Researcher: The target is an acyl carrier protein from Pseudonocardiaceae: MTREDLSAAVVEELAAELTLGEHQVADTDELTGLPGSGSVQLLRVAARLERRFDIEFSDQGLFEAKTVGELTALVAEGLSVRGGA

The starting antibody Fv, numbered sequentially along each chain, is: VH: EVQLQQSGAELVKPGASVKLSCTASGFTIEDTFMHWVKQRPEKGLEWIGRISPFFDRIKYDPKFQDKATITADTSSNTAYLQLSSLTSEDTAVYYCAGVDLEGKQYWGQGTTLTVSS VL: DIQMTQSPASLSASVGETVTITCRASGNIDNMLAWYQQKQGKSPQLLVYNAKKLRDGVPSRFSGSGSGTQYSLKINSLQPEDFGSYYCQHADENTRTFGGGTKLEIK

Structure prediction before any mutation:
């Protein structure tokens, strides 16, 4: 799996929850600026990402992630935690 | 074949600095988290920190924040650990470990550092 | 900062026995705990992640359990290749903390 595959998966989950085309979601976009976004929607996306990748997000990590790219980084860090080291 | 190859054993004097290397083959470190772990004789494992070259993020255990500097050079596919102001407490085996985006781990063979006057 | 207390520090057992190694966290870690095996002269190897999930290729005689602050690694029917050192590790996005280790020796 590459970083592009991971980014695509995050975009897919955001687009599905917010009823957007995947082309409407870019890495630099603010999560709270996406059409249809709200706290409930973003928490649902987080929960789907946790199930999809078998990871657990911290509350602090979710609070600090402001952009689509930062959410992607948080998923990658969750995979790193799951993988140990 | 996937490998992490670490640099050779080091014998250094107190007060000096050293830079240890960890070179990946079979995968790119850009798509991984590269970790450094310390193991002293008769002691356990201690996490030093990690770097994510793709996300340009570096994190350290607070105990190592003034001791260690972690860098990466994606063009040579190599991660580095620099240790400064060496003391006998820095005598240890140092491991690098890579974790890919599928959560798979790859460990280097370890580098022995001996700090002796 | 989370501290990990691992016990016992050493353990002698015979092939075929069942052993349990424990780790206690200084605060709730929400199953963000891994178990590592390290054989003499070798690098550590991941056995269990997220407290209970076996890494692919790890024999089913290994099992992780626990929640909150108390976690255990159980090894059923010990095999000769299981002797070595074991470490728990708490990991989150910011830091990783290893337990003190358990040396498992053949009796």
């Amino acid at each position: 799996m590459t970083r592009e595959d991971l980014s695509a998966a995050v975009v897919e989950e955001l687009a599905a929850e917010l009823t957007l085309g995947e082309h409407q979601v870019a890495d630099t976009d603010e999560l709270t600026g996406l059409p249809g976004s709200g706290s409930v929607q973003l928490l649902r996306v987080a929960a789907r990402l946790e199930r999809r990748f078998d990871i657990e997000f911290s509350d602090q990590g979710l609070f600090e992630a402001k952009t689509v790219g930062e959410l992607t980084a948080l998923v990658a860090e969750g995979l790193s935690v799951r993988g140990g080291a | 074949e996937v490998q992490l190859q670490q640099s050779g054993a080091e014998l250094v004097k107190p007060g000096a600095s050293v830079k240890l290397s960890c070179t990946a083959s079979g995968f790119t470190i850009e798509d991984t988290f590269m970790h450094w772990v310390k193991q002293r004789p008769e002691k356990g494992l201690e996490w030093i920190g990690r770097i994510s070259p793709f996300f340009d993020r570096i994190k350290y255990d607070p105990k190592f924040q003034d001791k260690a500097t972690i860098t990466a050079d994606t063009s040579s596919n190599t991660a580095y650990l620099q240790l400064s102001s060496l003391t006998s407490e820095d005598t240890a085996v140092y491991y690098c470990a890579g974790v890919d985006l599928e959560g798979k781990q790859y460990w280097g063979q370890g580098t022995t550092l001996t700090v002796s006057s | 900062d989370i501290q990990m207390t691992q016990s016992p520090a050493s353990l002698s057992a015979s092939v075929g026995e069942t052993v349990t190694i424990t780790c206690r966290a200084s605060g709730n870690i929400d199953n963000m705990l891994a178990w590592y095996q390290q054989k003499q002269g070798k690098s550590p190897q991941l056995l269990v992640y997220n407290a209970k999930k076996l890494r692919d290729g790890v024999p089913s005689r290994f099992s992780g359990s626990g929640s909150g602050t108390q976690y255990s690694l159980k090894i059923n029917s010990l095999q000769p290749e299981d002797f070595g050192s074991y470490y728990c590790q708490h990991a989150d996005e910011n830091t990783r903390t290893f337990g003190g280790g358990t040396k498992l020796e053949i009796k």

All structures and outcomes here are model predictions, and experiments might show otherwise.

What do H:F54->E and H:F55->V do?

Modeller: The variant ranks worse than the start. In that design's CDR-H2, H:F54 lies against target R3, and H:F55 covers T72, A73 and A76. The variant cannot be placed reliably, so its contacts are unknown, though losing both rings plausibly removes useful surface.

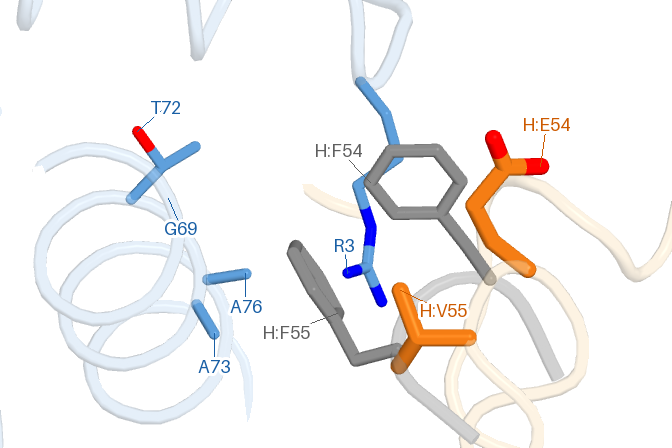
H:F54->E and H:F55->V near target R3, T72, A73 and A76, with old side chains gray, new ones orange and target residues blue. These views use one predicted model apiece and draw its polar contacts as dashes; the discussion ignores those that don't recur across predictions.

Researcher: And H:L101->G with L:K53->R?

Modeller: That is a predicted loss. H:L101 in CDR-H3 meets target M1, T2, R3, L6 and A76, while L:K53 forms a salt bridge with D54. The new arrangement is uncertain. Arginine keeps the charge, so I suspect the missing leucine side chain, but neither mutation is isolated.

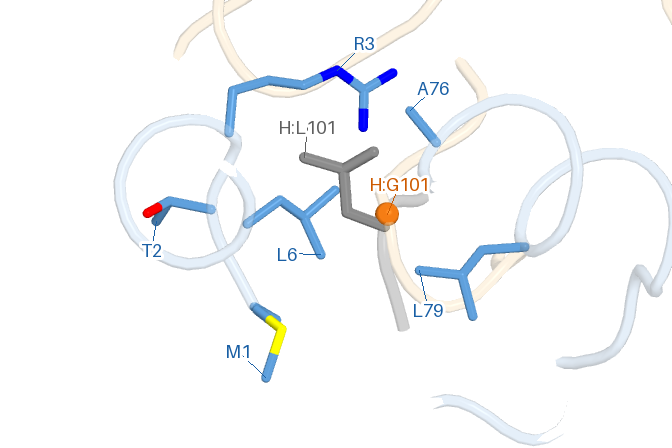
H:L101->G near target M1, T2, R3, L6 and A76.

Researcher: What about L:R96->T alone?

Modeller: The ranking is essentially unchanged. This CDR-L3 arginine hydrogen-bonds to target S80 and touches V81 and A85, whereas threonine makes no lasting contact. New contacts from L:A91 to target V81 and from L:E93 to G61 and L74 may compensate. The start remains the running best.

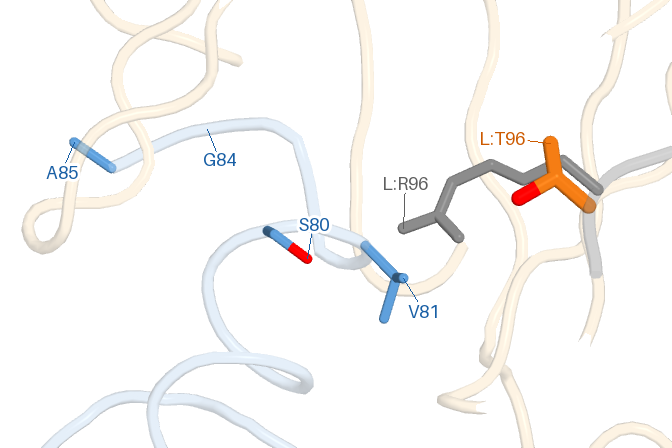
L:R96->T near target S80, V81 and A85.

Researcher: How does H:R57->I with L:E93->P fare?

Modeller: It ranks worse. H:R57 forms a salt bridge with target E77, and L:E93 hydrogen-bonds to S58. Neither new side chain can make those bonds, but without a dependable structure I cannot say which matters.

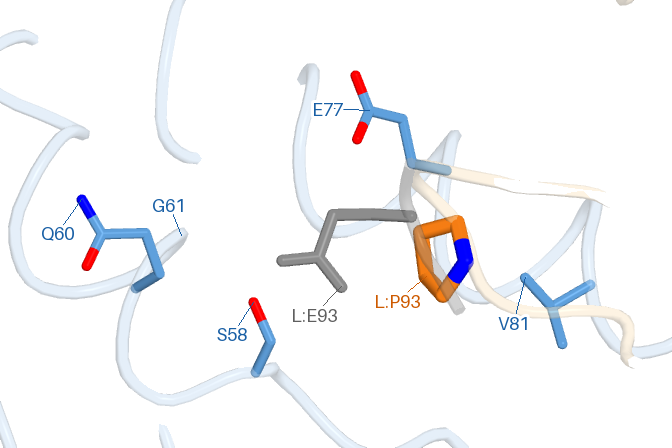
L:E93->P near target S58, E77 and V81.

Researcher: Suppose we take H:R50->F and H:V99->Y.

Modeller: They rank level with the running best. H:R50 has a salt bridge to target E77, which phenylalanine only grazes. H:V99 contacts target S80 and G83, and tyrosine keeps just S80. The binder shifts, and new contacts, including a backbone hydrogen bond between H:G103 and target G83, may offset the losses.

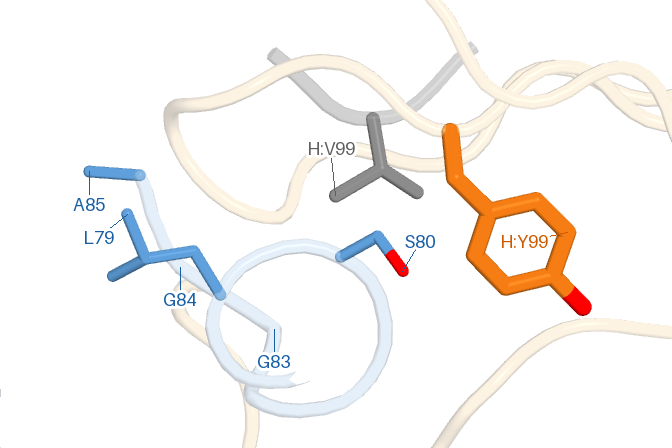
H:V99->Y near target S80 and G83.

Researcher: What comes of H:L101->F with L:E93->P?

Modeller: A predicted gain, and both are carried forward. Phenylalanine keeps leucine's contacts with target T2, R3, L6 and A76, though not M1. Proline gives up the hydrogen bond to target S58 and rests against E77 and V81. H:D31 also gains a hydrogen bond to the backbone of target R3. Better nonpolar fit could explain the result, but the credit belongs to the pair.

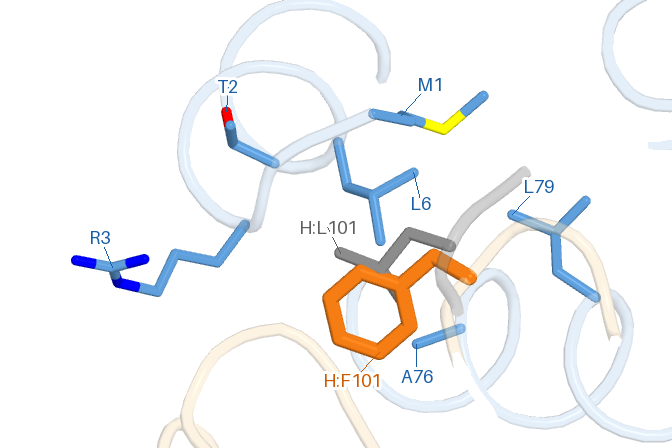
H:L101->F near target T2, R3, L6 and A76.

Researcher: From there, H:F54->W and L:A91->R?

Modeller: There is no real change, so neither is kept. Tryptophan lies against target R3 as phenylalanine does, suggesting that another ring is tolerated. L:A91 only skims target V81, and arginine reaches R82 and G83 without engaging any of them firmly.

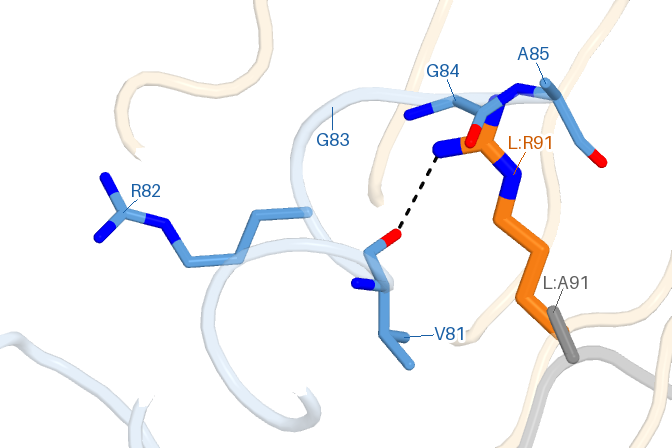
L:A91->R near target V81, R82 and G83.

Researcher: What happens with H:D31->R and H:D100->S?

Modeller: The pair ranks worse. H:D31 in CDR-H1 binds target R3 through a salt bridge and a backbone hydrogen bond, while H:D100 hardly reaches S80. No trustworthy structure emerges, but reversing the charge beside target R3 could turn attraction into repulsion.

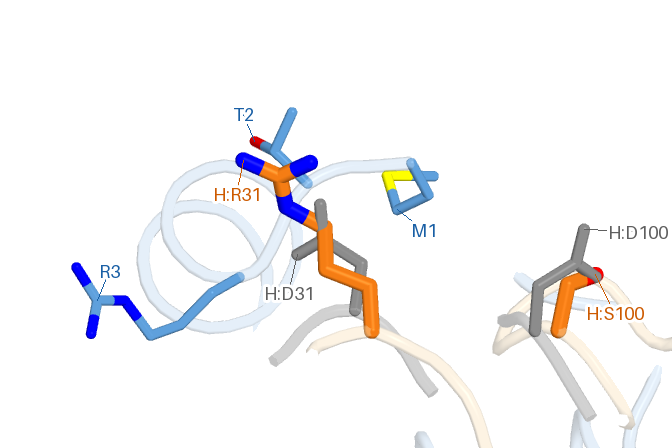
H:D31->R and H:D100->S, shown with target M1, T2 and R3.

Researcher: And H:F101->K with L:A91->Q?

Modeller: The predicted loss is large. H:F101 sits among target T2, R3, L6 and A76, whereas L:A91 is only marginally in contact with V81. The variant's placement is unresolved. Lysine would put a positive charge beside target R3 and against nonpolar side chains, making it the likelier cause.

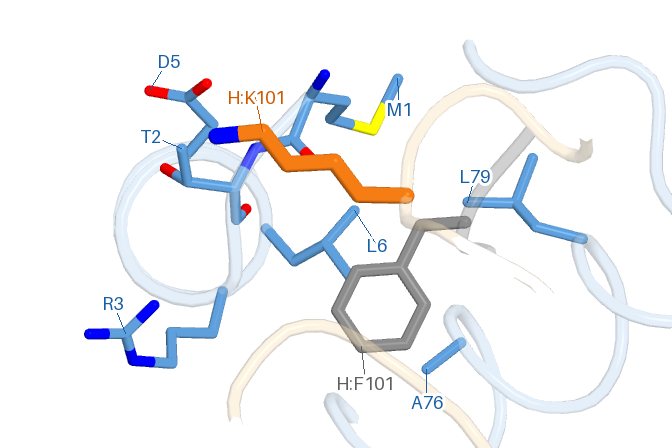
H:F101->K laid onto the earlier design's pose, near target T2, R3, L6 and A76.

Researcher: How about H:G103->F with L:Y49->L?

Modeller: This variant ranks worse too. Phenylalanine presses on target L79, R82 and G83, which glycine only brushes. However, leucine largely loses the framework tyrosine's contact with target R82 and G83, and the salt bridge from H:R50 to E77 disappears. The added bulk may cost more in displaced contacts than it supplies.

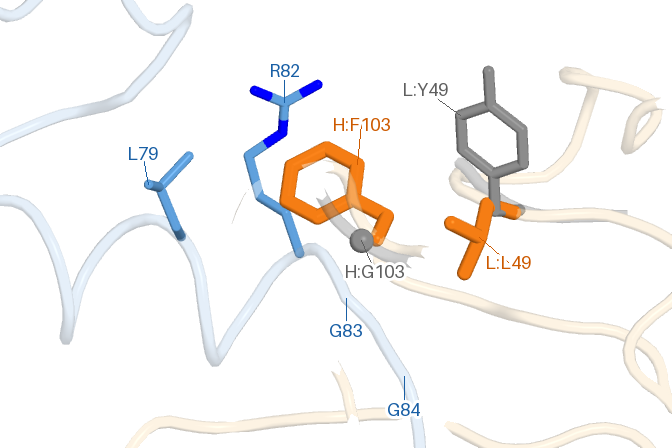
H:G103->F and L:Y49->L near target L79, R82 and G83, with the old binder laid onto the new pose.

Researcher: What do H:S52->L and H:F54->Y give?

Modeller: They rank better and become the running best. H:S52 has no stable contact, while leucine reaches target A73 and A76, small helix residues that suit a nonpolar partner. Tyrosine keeps a ring against target R3 and adds a hydrogen bond to D27. Either mutation, or both, may be responsible.

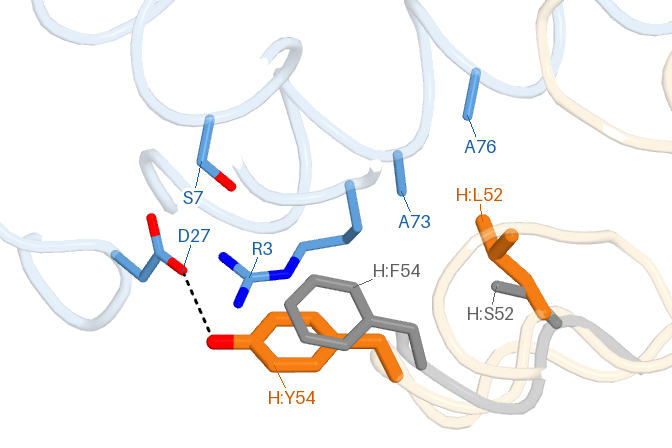
H:S52->L and H:F54->Y near target R3, D27, A73 and A76.

Researcher: Next, H:F33->L with H:G103->L?

Modeller: The result is about even, and neither stays. H:F33 spans target A76, E77 and S80, but leucine keeps only S80. H:L103 makes fuller contact than glycine with target R82 and G83, while H:Y54 loses its bond to D27. These changes may cancel.

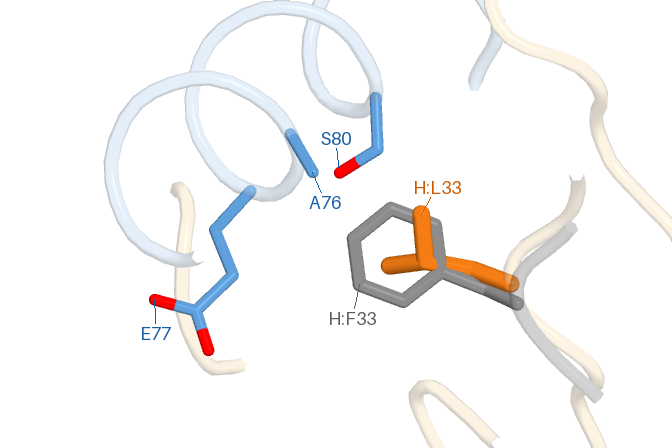
H:F33->L near target A76, E77 and S80.

Researcher: And H:F33->D by itself?

Modeller: This brings a predicted gain and is carried forward. Aspartate also gives up target A76 and E77, but it hydrogen-bonds to S80, as neither phenylalanine nor leucine can with its side chain. A short polar partner seems to suit that serine. Neighbours adjust too: H:Y54 switches its hydrogen bond from target D27 to R3, and H:F101 reaches M1.

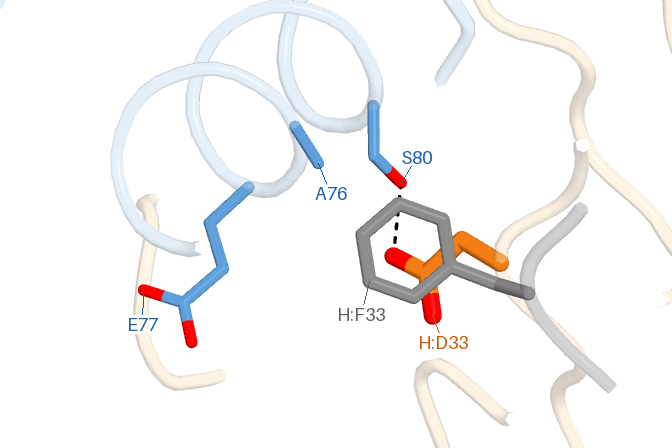
H:F33->D near target A76, E77 and S80.

Researcher: What about H:R57->Y with H:G103->E?

Modeller: The variant ranks better, making it the running best. H:R57 touches target A73 and has a salt bridge to E77. Tyrosine hydrogen-bonds to E77 instead and lies along A73, L74 and E77. Where glycine scarcely meets target G83, glutamate contacts it and forms a salt bridge with R82. That charge pairing may be what phenylalanine and leucine lack at H:103, although none of these mutations stands alone.

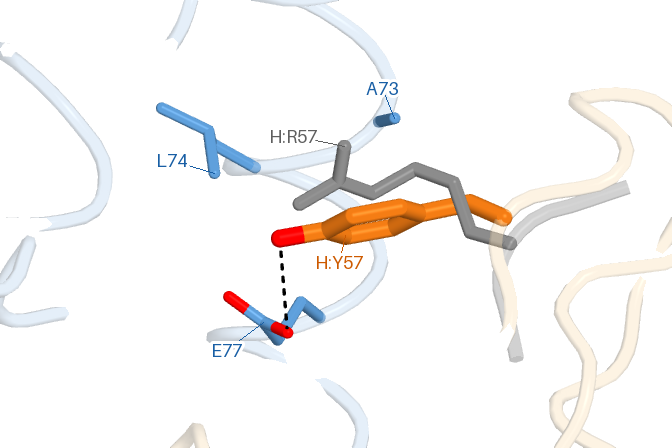
H:R57->Y near target A73, L74 and E77.

Researcher: And H:E30->Y with H:Y54->D?

Modeller: It ranks far worse. Tyrosine contacts target R3 more fully than H:E30 does, and aspartate adds a salt bridge to R3 where H:Y54 only rests against it. H:Y57 loses target L74, but the contacts hardly explain so large a drop. Both variants with an acid at H:54 rank worse, hinting that a ring matters more than charge there, though each has a second mutation.

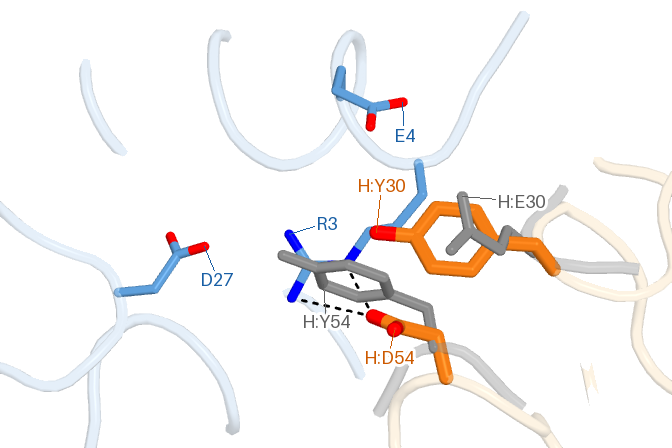
H:E30->Y and H:Y54->D near target R3, E4 and D27.

Researcher: Which design is best overall?

Modeller: The one combining H:F33->D, H:S52->L, H:F54->Y, H:R57->Y, H:L101->F, H:G103->E and L:E93->P. It ranks far better than the start, and its interface is predicted with confidence.

Its sequence is: VH: EVQLQQSGAELVKPGASVKLSCTASGFTIEDTDMHWVKQRPEKGLEWIGRILPYFDYIKYDPKFQDKATITADTSSNTAYLQLSSLTSEDTAVYYCAGVDFEEKQYWGQGTTLTVSS VL: DIQMTQSPASLSASVGETVTITCRASGNIDNMLAWYQQKQGKSPQLLVYNAKKLRDGVPSRFSGSGSGTQYSLKINSLQPEDFGSYYCQHADPNTRTFGGGTKLEIK

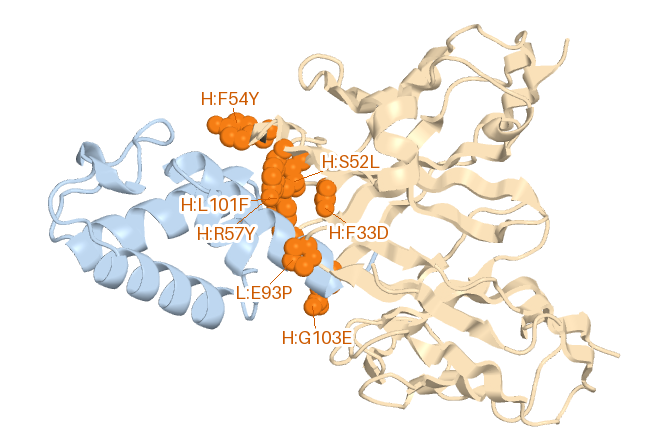
The final complex, with the target pale blue, the binder pale orange and side chains that differ from the start as orange spheres.

Researcher: What does this target want from a binder?

Modeller: The predictions favor nonpolar cover with well-placed polar partners. Around target R3, L6 and A76, that means a large hydrophobic side chain at H:101 and rings at H:54 and H:55, with aspartate at H:31 beside R3. Along the target helix from T72 to V81, they favor leucine at H:52, tyrosine at H:57, proline at L:93 and aspartate at H:33 for S80. Only that last gain comes from a single mutation.

In the final model, H:R50 and H:K59 pair with target E77, H:E103 pairs with R82, and L:Y36 and L:Q89 hold the backbone of A85. With the caveat that they come in pairs of mutations, the changes to avoid are glycine or lysine at H:101, acids at H:54, arginine at H:31, and phenylalanine at H:103 together with leucine at L:49. An extra salt bridge does not by itself guarantee a predicted gain.